Substitutions in a nanobody designed against the bacterial ribonuclease VapC

Target, ribonuclease VapC: MLRAVIDTHALIWYLYGDSRLSLTARNFIEQVAEAGDQLAVSAITLAEMVYLGERERINPQTLERLIAEMASESTLLVEIPLNVAAVLTLKDVPRDIVPELPDRIITATAVSLKLPIITRDRKIQASAISVIW

Starting nanobody: QVQLVESGGGLVQAGGSLRLSCAASGSDYIIPMMGWYRQAPGKQRDFLAVITDRGNTDYADSVKGRFTISRDNAKNTAYLQMNSLKVEDTAVYYCAAPDPDDIVFDYWGQGTQVTVSS

Co-folded model of the target and the binder:
């Protein structure tokens, strides 16, 4: 059962055990894993990891770590493709609140699926979606 | 503003060892992640290793088993222990760190030269 969409920053911080991931977000993720439920990872997050790694802005091994976690027996992380439903939902995520297209796509995916989003970004709360942080 | 200063570079014979240091200053917080890259003449800058403030690490395949990243959180300093050095390891070695609110490496040192002779 999908319980939330996780954004790129929160996902990377989770994968590396980074202390910048909030206690609330970490506890929620652990509860989802313990329940045998799932978190949605947008395909745009994978594309961002490739782009940022190529530009030497993040550790390029990050994508391999994500792929290994998604292939694990836990099945906690599930890739969600960008589909027509999510694209049409972009108009419900105002550009003046969420100006970057990757962040809009991740937010629109959460709106389309009627799921909360795990994110540190307070601006996303203005898009009438529940935030876990 | 965070400033990163690498040290410990120099000339070493193939098969030898060096330990690099990267000291972070201008920060009132523990740097959440520190990484090492290198750049040989005429080549792209290559990722080597990364470490979080909780000690989680990742390595490029090319150096796995030979290089070890570590850190001292009290000093905001990362270290790169380089063993079994090869001529191909000759490069300028750079330290990198992110802004605390971001995943991207915004801060880079000026680099330290490592030269491995046969």

The site on VapC ran from His9 to Arg20 and from Leu52 to Arg65, with Arg120 alongside, and mixed hydrophobic helix residues with charged loops. Residues are numbered sequentially along each chain, not by an antibody scheme. All structures and binding effects described here were computed, not measured. Each step was compared with the template, the best design up to that point.

Step 1 changed Pro100 to Tyr in CDR3, where the proline backbone hydrogen-bonded to target Arg20. Predicted affinity was essentially unchanged, and the template was retained. Tyr100 kept the bond and lay against Arg20, but neighbouring contacts with target Arg20, His9 and Ile58 were lost, perhaps cancelling any gain.

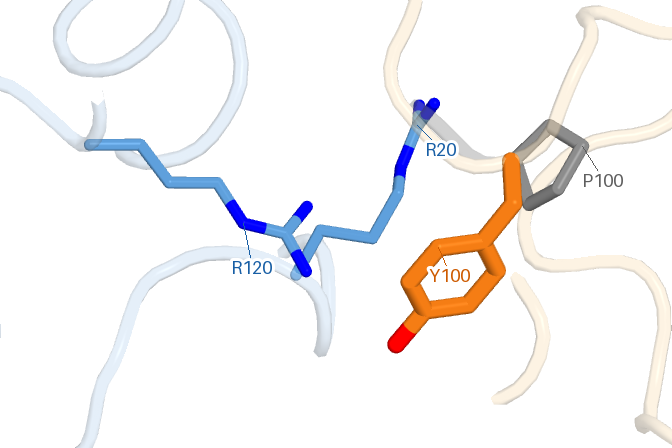
Pro100 to Tyr, with the old side chain in gray, the new one in orange, and target Arg20 and Arg120 in blue. Here and below, any dashes link polar atoms that lie close in one sampled model; a bond that most other predictions lack is treated as absent in the text.

Step 2 changed Asn56 to His in CDR2. The asparagine had rested on target Tyr16 and hydrogen-bonded to its backbone. The variant was a poorer predicted binder. His56 touched target Gly17 instead, suggesting that the ring could not reproduce the hold of the smaller amide on Tyr16.

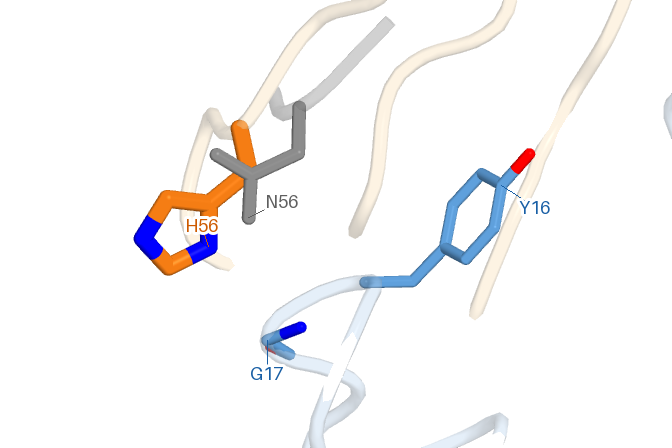
Asn56 to His, beside target Tyr16 and Gly17.

In step 3, Pro32 of CDR1, which lay against target Arg20, was changed to Leu. Predicted affinity decreased sharply. No reliable binding geometry emerged, so contacts could not explain the loss, although proline's rigid ring may help to shape the loop.

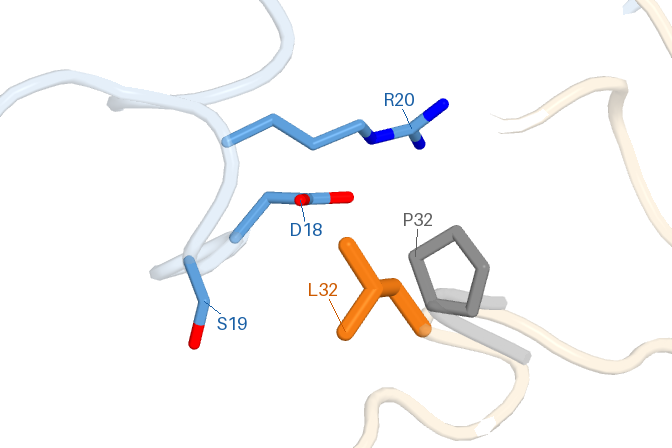
Pro32 to Leu, near target Asp18, Ser19 and Arg20.

Step 4 combined Asp58 to Ser in CDR2 with Asp99 to Glu in CDR3. Asp58 had hydrogen-bonded to target Tyr16 and Asn59 and formed a salt bridge with Arg65, while the Asp99 backbone bonded to Arg20. The pair was much less likely to bind, by the model, and could not be placed with confidence. Serine cannot form the salt bridge, but the two effects were not separated.

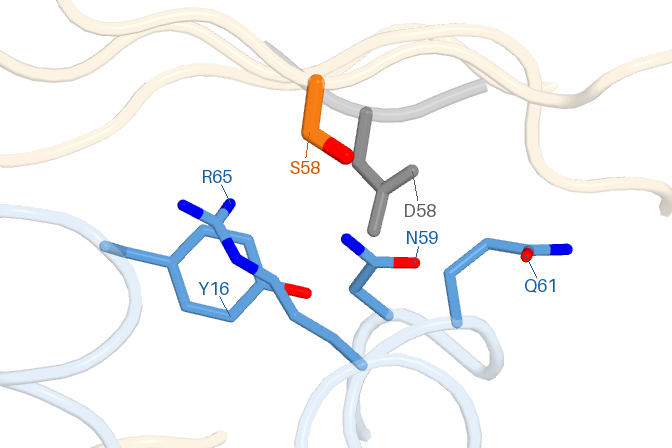
Asp58 to Ser, among target Tyr16, Asn59, Gln61 and Arg65.

Step 5 returned to the CDR1 contact with target Arg20, changing Pro32 to Met. The predicted effect was negative. The binding geometry was again uncertain, and a flexible chain seemed no replacement for the proline ring.

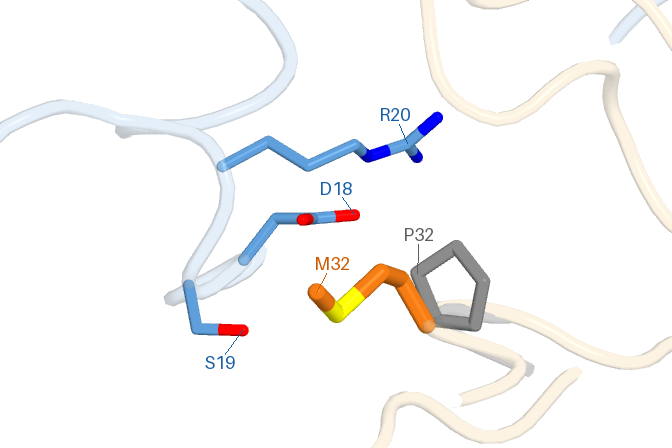
Pro32 to Met, near target Asp18, Ser19 and Arg20.

Step 6 changed Asp58 to Thr, at the position that linked target Tyr16, Asn59 and Arg65. This variant was far inferior by the score and gave no dependable complex. Since Asp58 alone was altered, its carboxylate probably mattered: a neutral hydroxyl can hydrogen-bond but cannot balance the charge of Arg65.

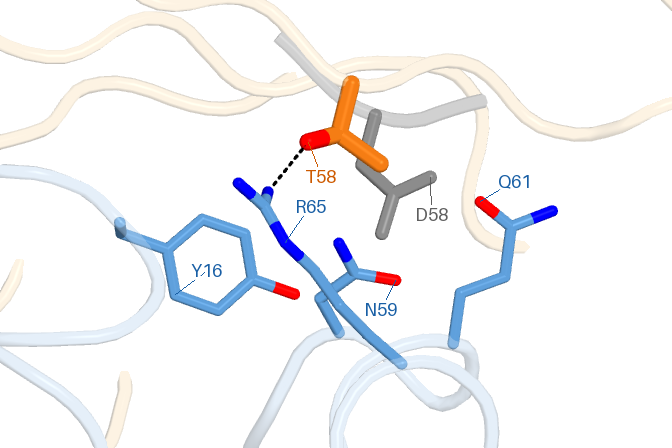
Asp58 to Thr, among target Tyr16, Asn59, Gln61 and Arg65.

Step 7 made two CDR3 substitutions, Asp102 to Trp and Phe105 to Val. Asp102 had hydrogen-bonded to target His9 and, through its backbone, to Arg20. Phe105 had covered target Arg57 and Ile58, with a backbone-to-backbone bond to Arg57. The result was a much poorer predicted binder whose position on the target was unresolved. Added bulk at 102, loss of the ring at 105, or both could have been responsible.

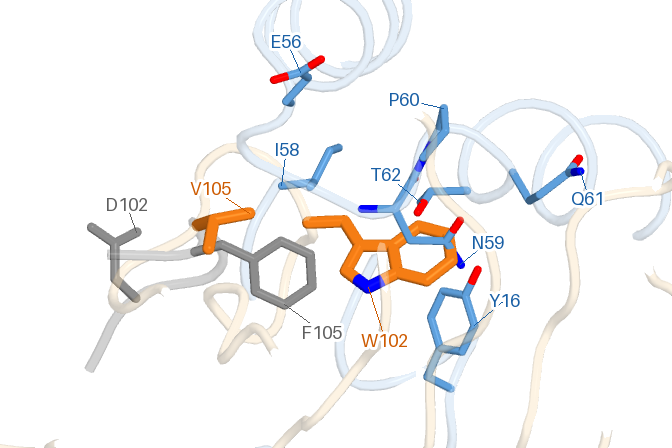
Asp102 to Trp and Phe105 to Val, laid onto the template's pose, with target Tyr16, Glu56 and Ile58 to Thr62.

Step 8 paired Pro100 to Tyr with Val104 to Phe. The proline backbone had bonded to target Arg20, and the valine had touched Leu52 and Arg57. Predicted affinity increased, and the variant became the template. Tyr100 again lay against Arg20 and Phe104 kept the valine's partners, although hydrogen bonds from binder Tyr37 to target Ile58 and from binder Asp58 to target Asn59 disappeared. Because Tyr100 alone had been neutral, the gain probably came from Phe104, whose ring can cover more of the leucine and the nonpolar stem of the arginine.

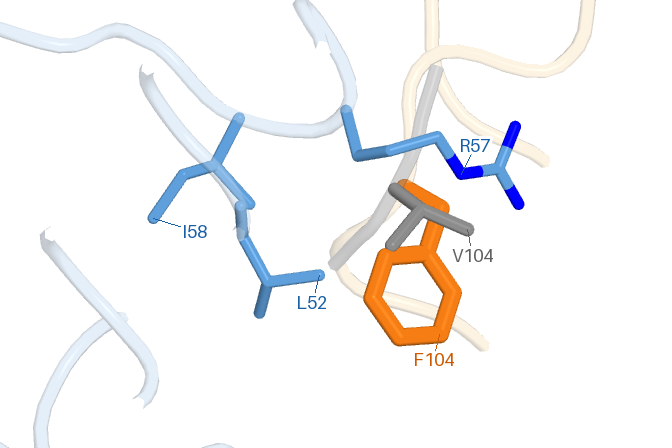
Val104 to Phe, against target Leu52, Arg57 and Ile58.

Step 9 changed Phe105 to Trp, where the phenyl ring now touched target Arg57, Ile58 and Asn59. The predicted effect was positive, and Trp105 was carried forward with Tyr100 and Phe104. It kept the same partners and the backbone bond to Arg57. The broader indole presumably covered this loop more fully, outweighing the lost hydrogen bond from binder Asp102 to target His9 and the lost salt bridge from binder Asp106 to target Arg57.

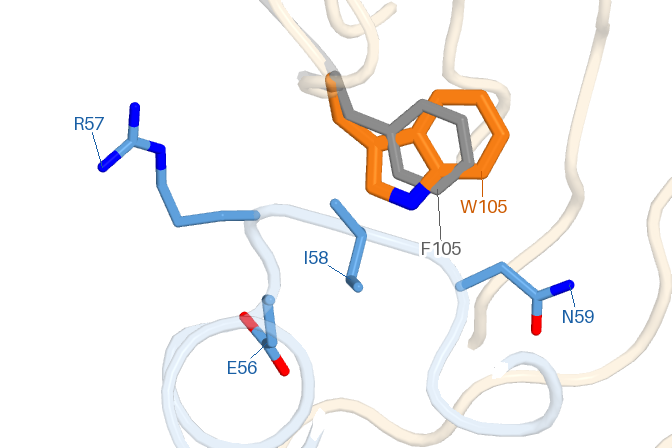
Phe105 to Trp, along target Glu56, Arg57, Ile58 and Asn59.

Step 10 combined Val50 to Tyr and Arg54 to Leu in CDR2. Val50 had touched target Asn59, and Arg54 had rested on Ser19, close to the like charge of target Arg26. The variant was far less likely to bind, by the model. Leu54 stayed on Ser19 without that repulsion, while Tyr50 met Tyr16 and hydrogen-bonded to Arg65. Despite some new contacts elsewhere, binder Arg45 lost its salt bridge to target Glu56, Asn56 its packing on target Tyr16, and Thr57 its bond to target Arg65. The bulky tyrosine may have displaced its neighbours, but neither substitution was tested alone.

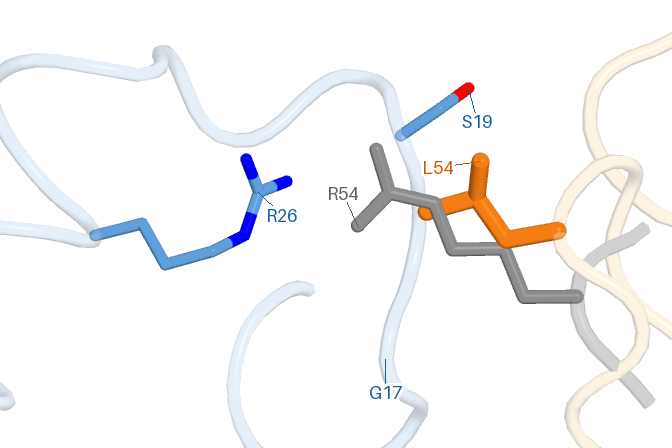
Arg54 to Leu, near target Gly17, Ser19 and Arg26.

In step 11, Ile103 of CDR3, nestled among target His9, Ile12, Trp13 and Ile58, was changed to Tyr. Predicted affinity decreased. Tyr103 reached Thr8 and kept the other partners except Trp13, suggesting that this largely hydrophobic patch suited a compact branched chain better than a long ring with a polar tip.

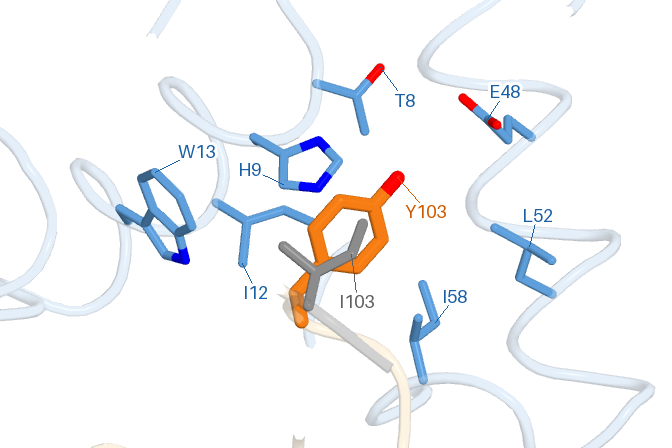
Ile103 to Tyr, among target Thr8, His9, Ile12, Trp13, Glu48, Leu52 and Ile58.

Step 12 joined Tyr59 to Arg in CDR2 with Phe104 to Ala. The Tyr59 backbone had bonded to target Gln61, and Phe104 in this template touched Leu52, Arg57 and Ile58. The pair was inferior by the score. Arg59 only grazed Gln61, Ala104 retained only Arg57, and backbone bonds from binder Thr57 and Asp99 were lost, though the Asp106 salt bridge returned. Reduced hydrophobic cover at 104 was a plausible cause, consistent with step 8, but Arg59 may have shared the blame.

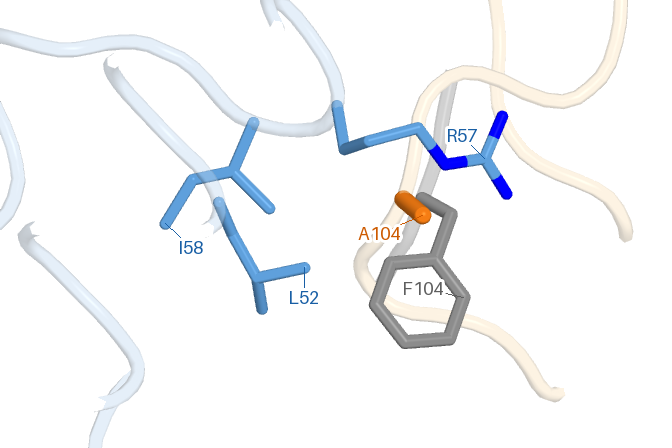
Phe104 to Ala, beside target Leu52, Arg57 and Ile58.

Step 13 changed Pro98 to Trp and Asp101 to Asn in CDR3. Pro98 had made only marginal contact with target Arg20, and Asp101 had formed a salt bridge with Arg120. The predicted effect was strongly negative, and no trustworthy complex was obtained. Either removal of the charge or distortion of the loop by tryptophan could account for this.

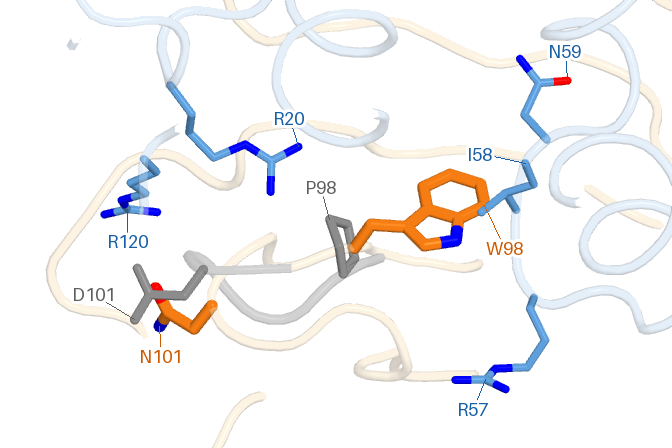
Asp101 to Asn and Pro98 to Trp, laid onto the template's pose, with target Arg20, Arg57, Ile58, Asn59 and Arg120.

Step 14 repeated Pro32 to Leu on the current template, where the proline still met target Arg20. The variant was a much poorer predicted binder. This time Leu32 could be placed against Arg20, but binder Tyr100 no longer packed there. Simply touching the arginine was apparently not enough, which again pointed to the shape of proline.

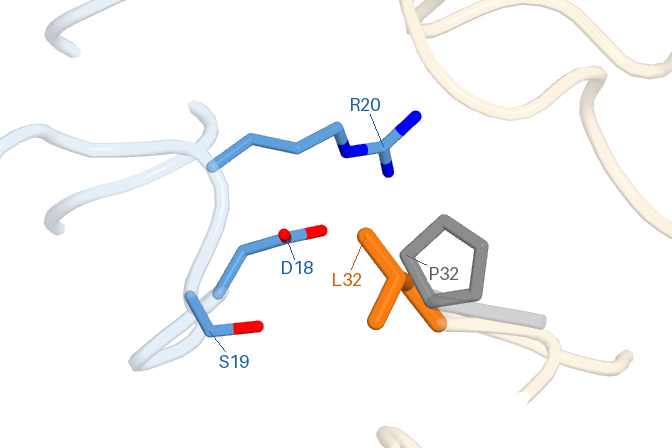
Pro32 to Leu on the later template, near target Asp18, Ser19 and Arg20.

Step 15 changed Tyr100 to Met, replacing a residue that lay on target Arg20 and bonded to it through the backbone. The variant was about as likely to bind, by the model, and the template was kept. Met100 preserved the packing without the bond, suggesting a tolerant position.

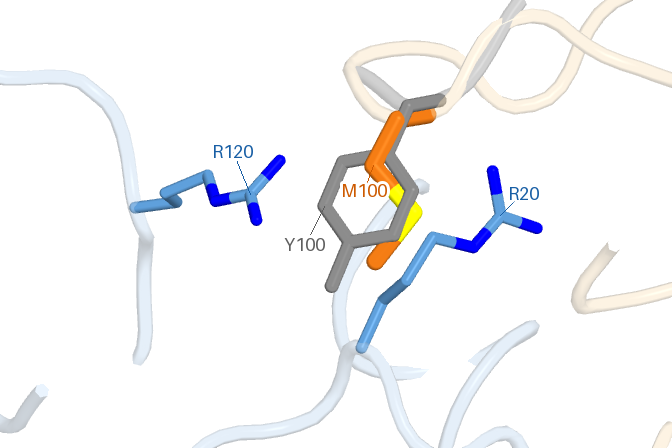
Tyr100 to Met, with target Arg20 and Arg120.

Step 16 combined Met33 to Leu in CDR1 with Trp105 to Phe. Met33 had rested on target Tyr16, and Trp105 on Arg57, Ile58 and Asn59. Predicted affinity decreased greatly. Leu33 left Tyr16 and only brushed Arg20, while Phe105 lost Asn59. The polar contacts of binder Asp102 and Asp106 returned but did not compensate. Undoing step 9 probably explained part of the drop, and the shorter reach of leucine may have added to it.

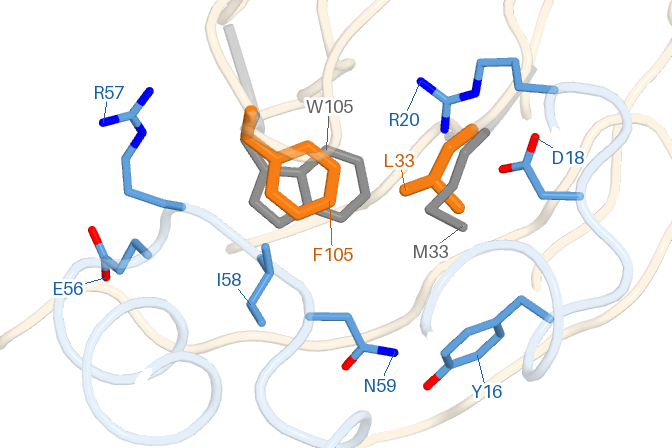
Trp105 to Phe and Met33 to Leu, with target Tyr16, Asp18, Arg20 and Glu56 to Asn59.

The best design was therefore that of step 9, carrying Pro100 to Tyr, Val104 to Phe and Phe105 to Trp. It was a far better predicted binder than the starting nanobody, and its modelled interface was of moderate confidence.

Final nanobody: QVQLVESGGGLVQAGGSLRLSCAASGSDYIIPMMGWYRQAPGKQRDFLAVITDRGNTDYADSVKGRFTISRDNAKNTAYLQMNSLKVEDTAVYYCAAPDYDDIFWDYWGQGTQVTVSS

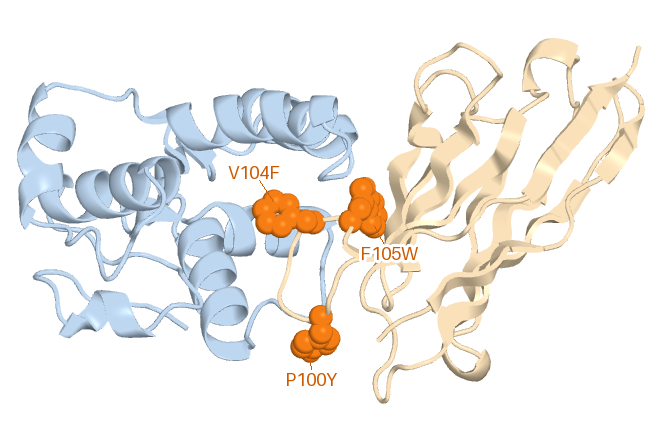
The final complex, with VapC in pale blue, the nanobody in pale orange and the side chains that differ from the start as orange spheres.

Overall, the predictions favored a hydrophobic CDR3 stretch: compact isoleucine at 103 against target His9, Ile12 and Trp13, followed by large aromatic side chains at 104 and 105 over target Leu52 and Arg57 to Asn59. They also favored proline at binder position 32 beside target Arg20, asparagine at 56 on target Tyr16, and aspartate at 58 facing target Arg65. Binder Met33 on Tyr16 and Asp101 opposite Arg120 appeared worth keeping, though each was altered only in a pair. Position 100 accepted proline, tyrosine or methionine. The changes to avoid, by the model, were replacing Pro32, removing the charge at 58, putting a ring at 56 or 103 and, less certainly, shrinking the aromatic side chains at 104 and 105.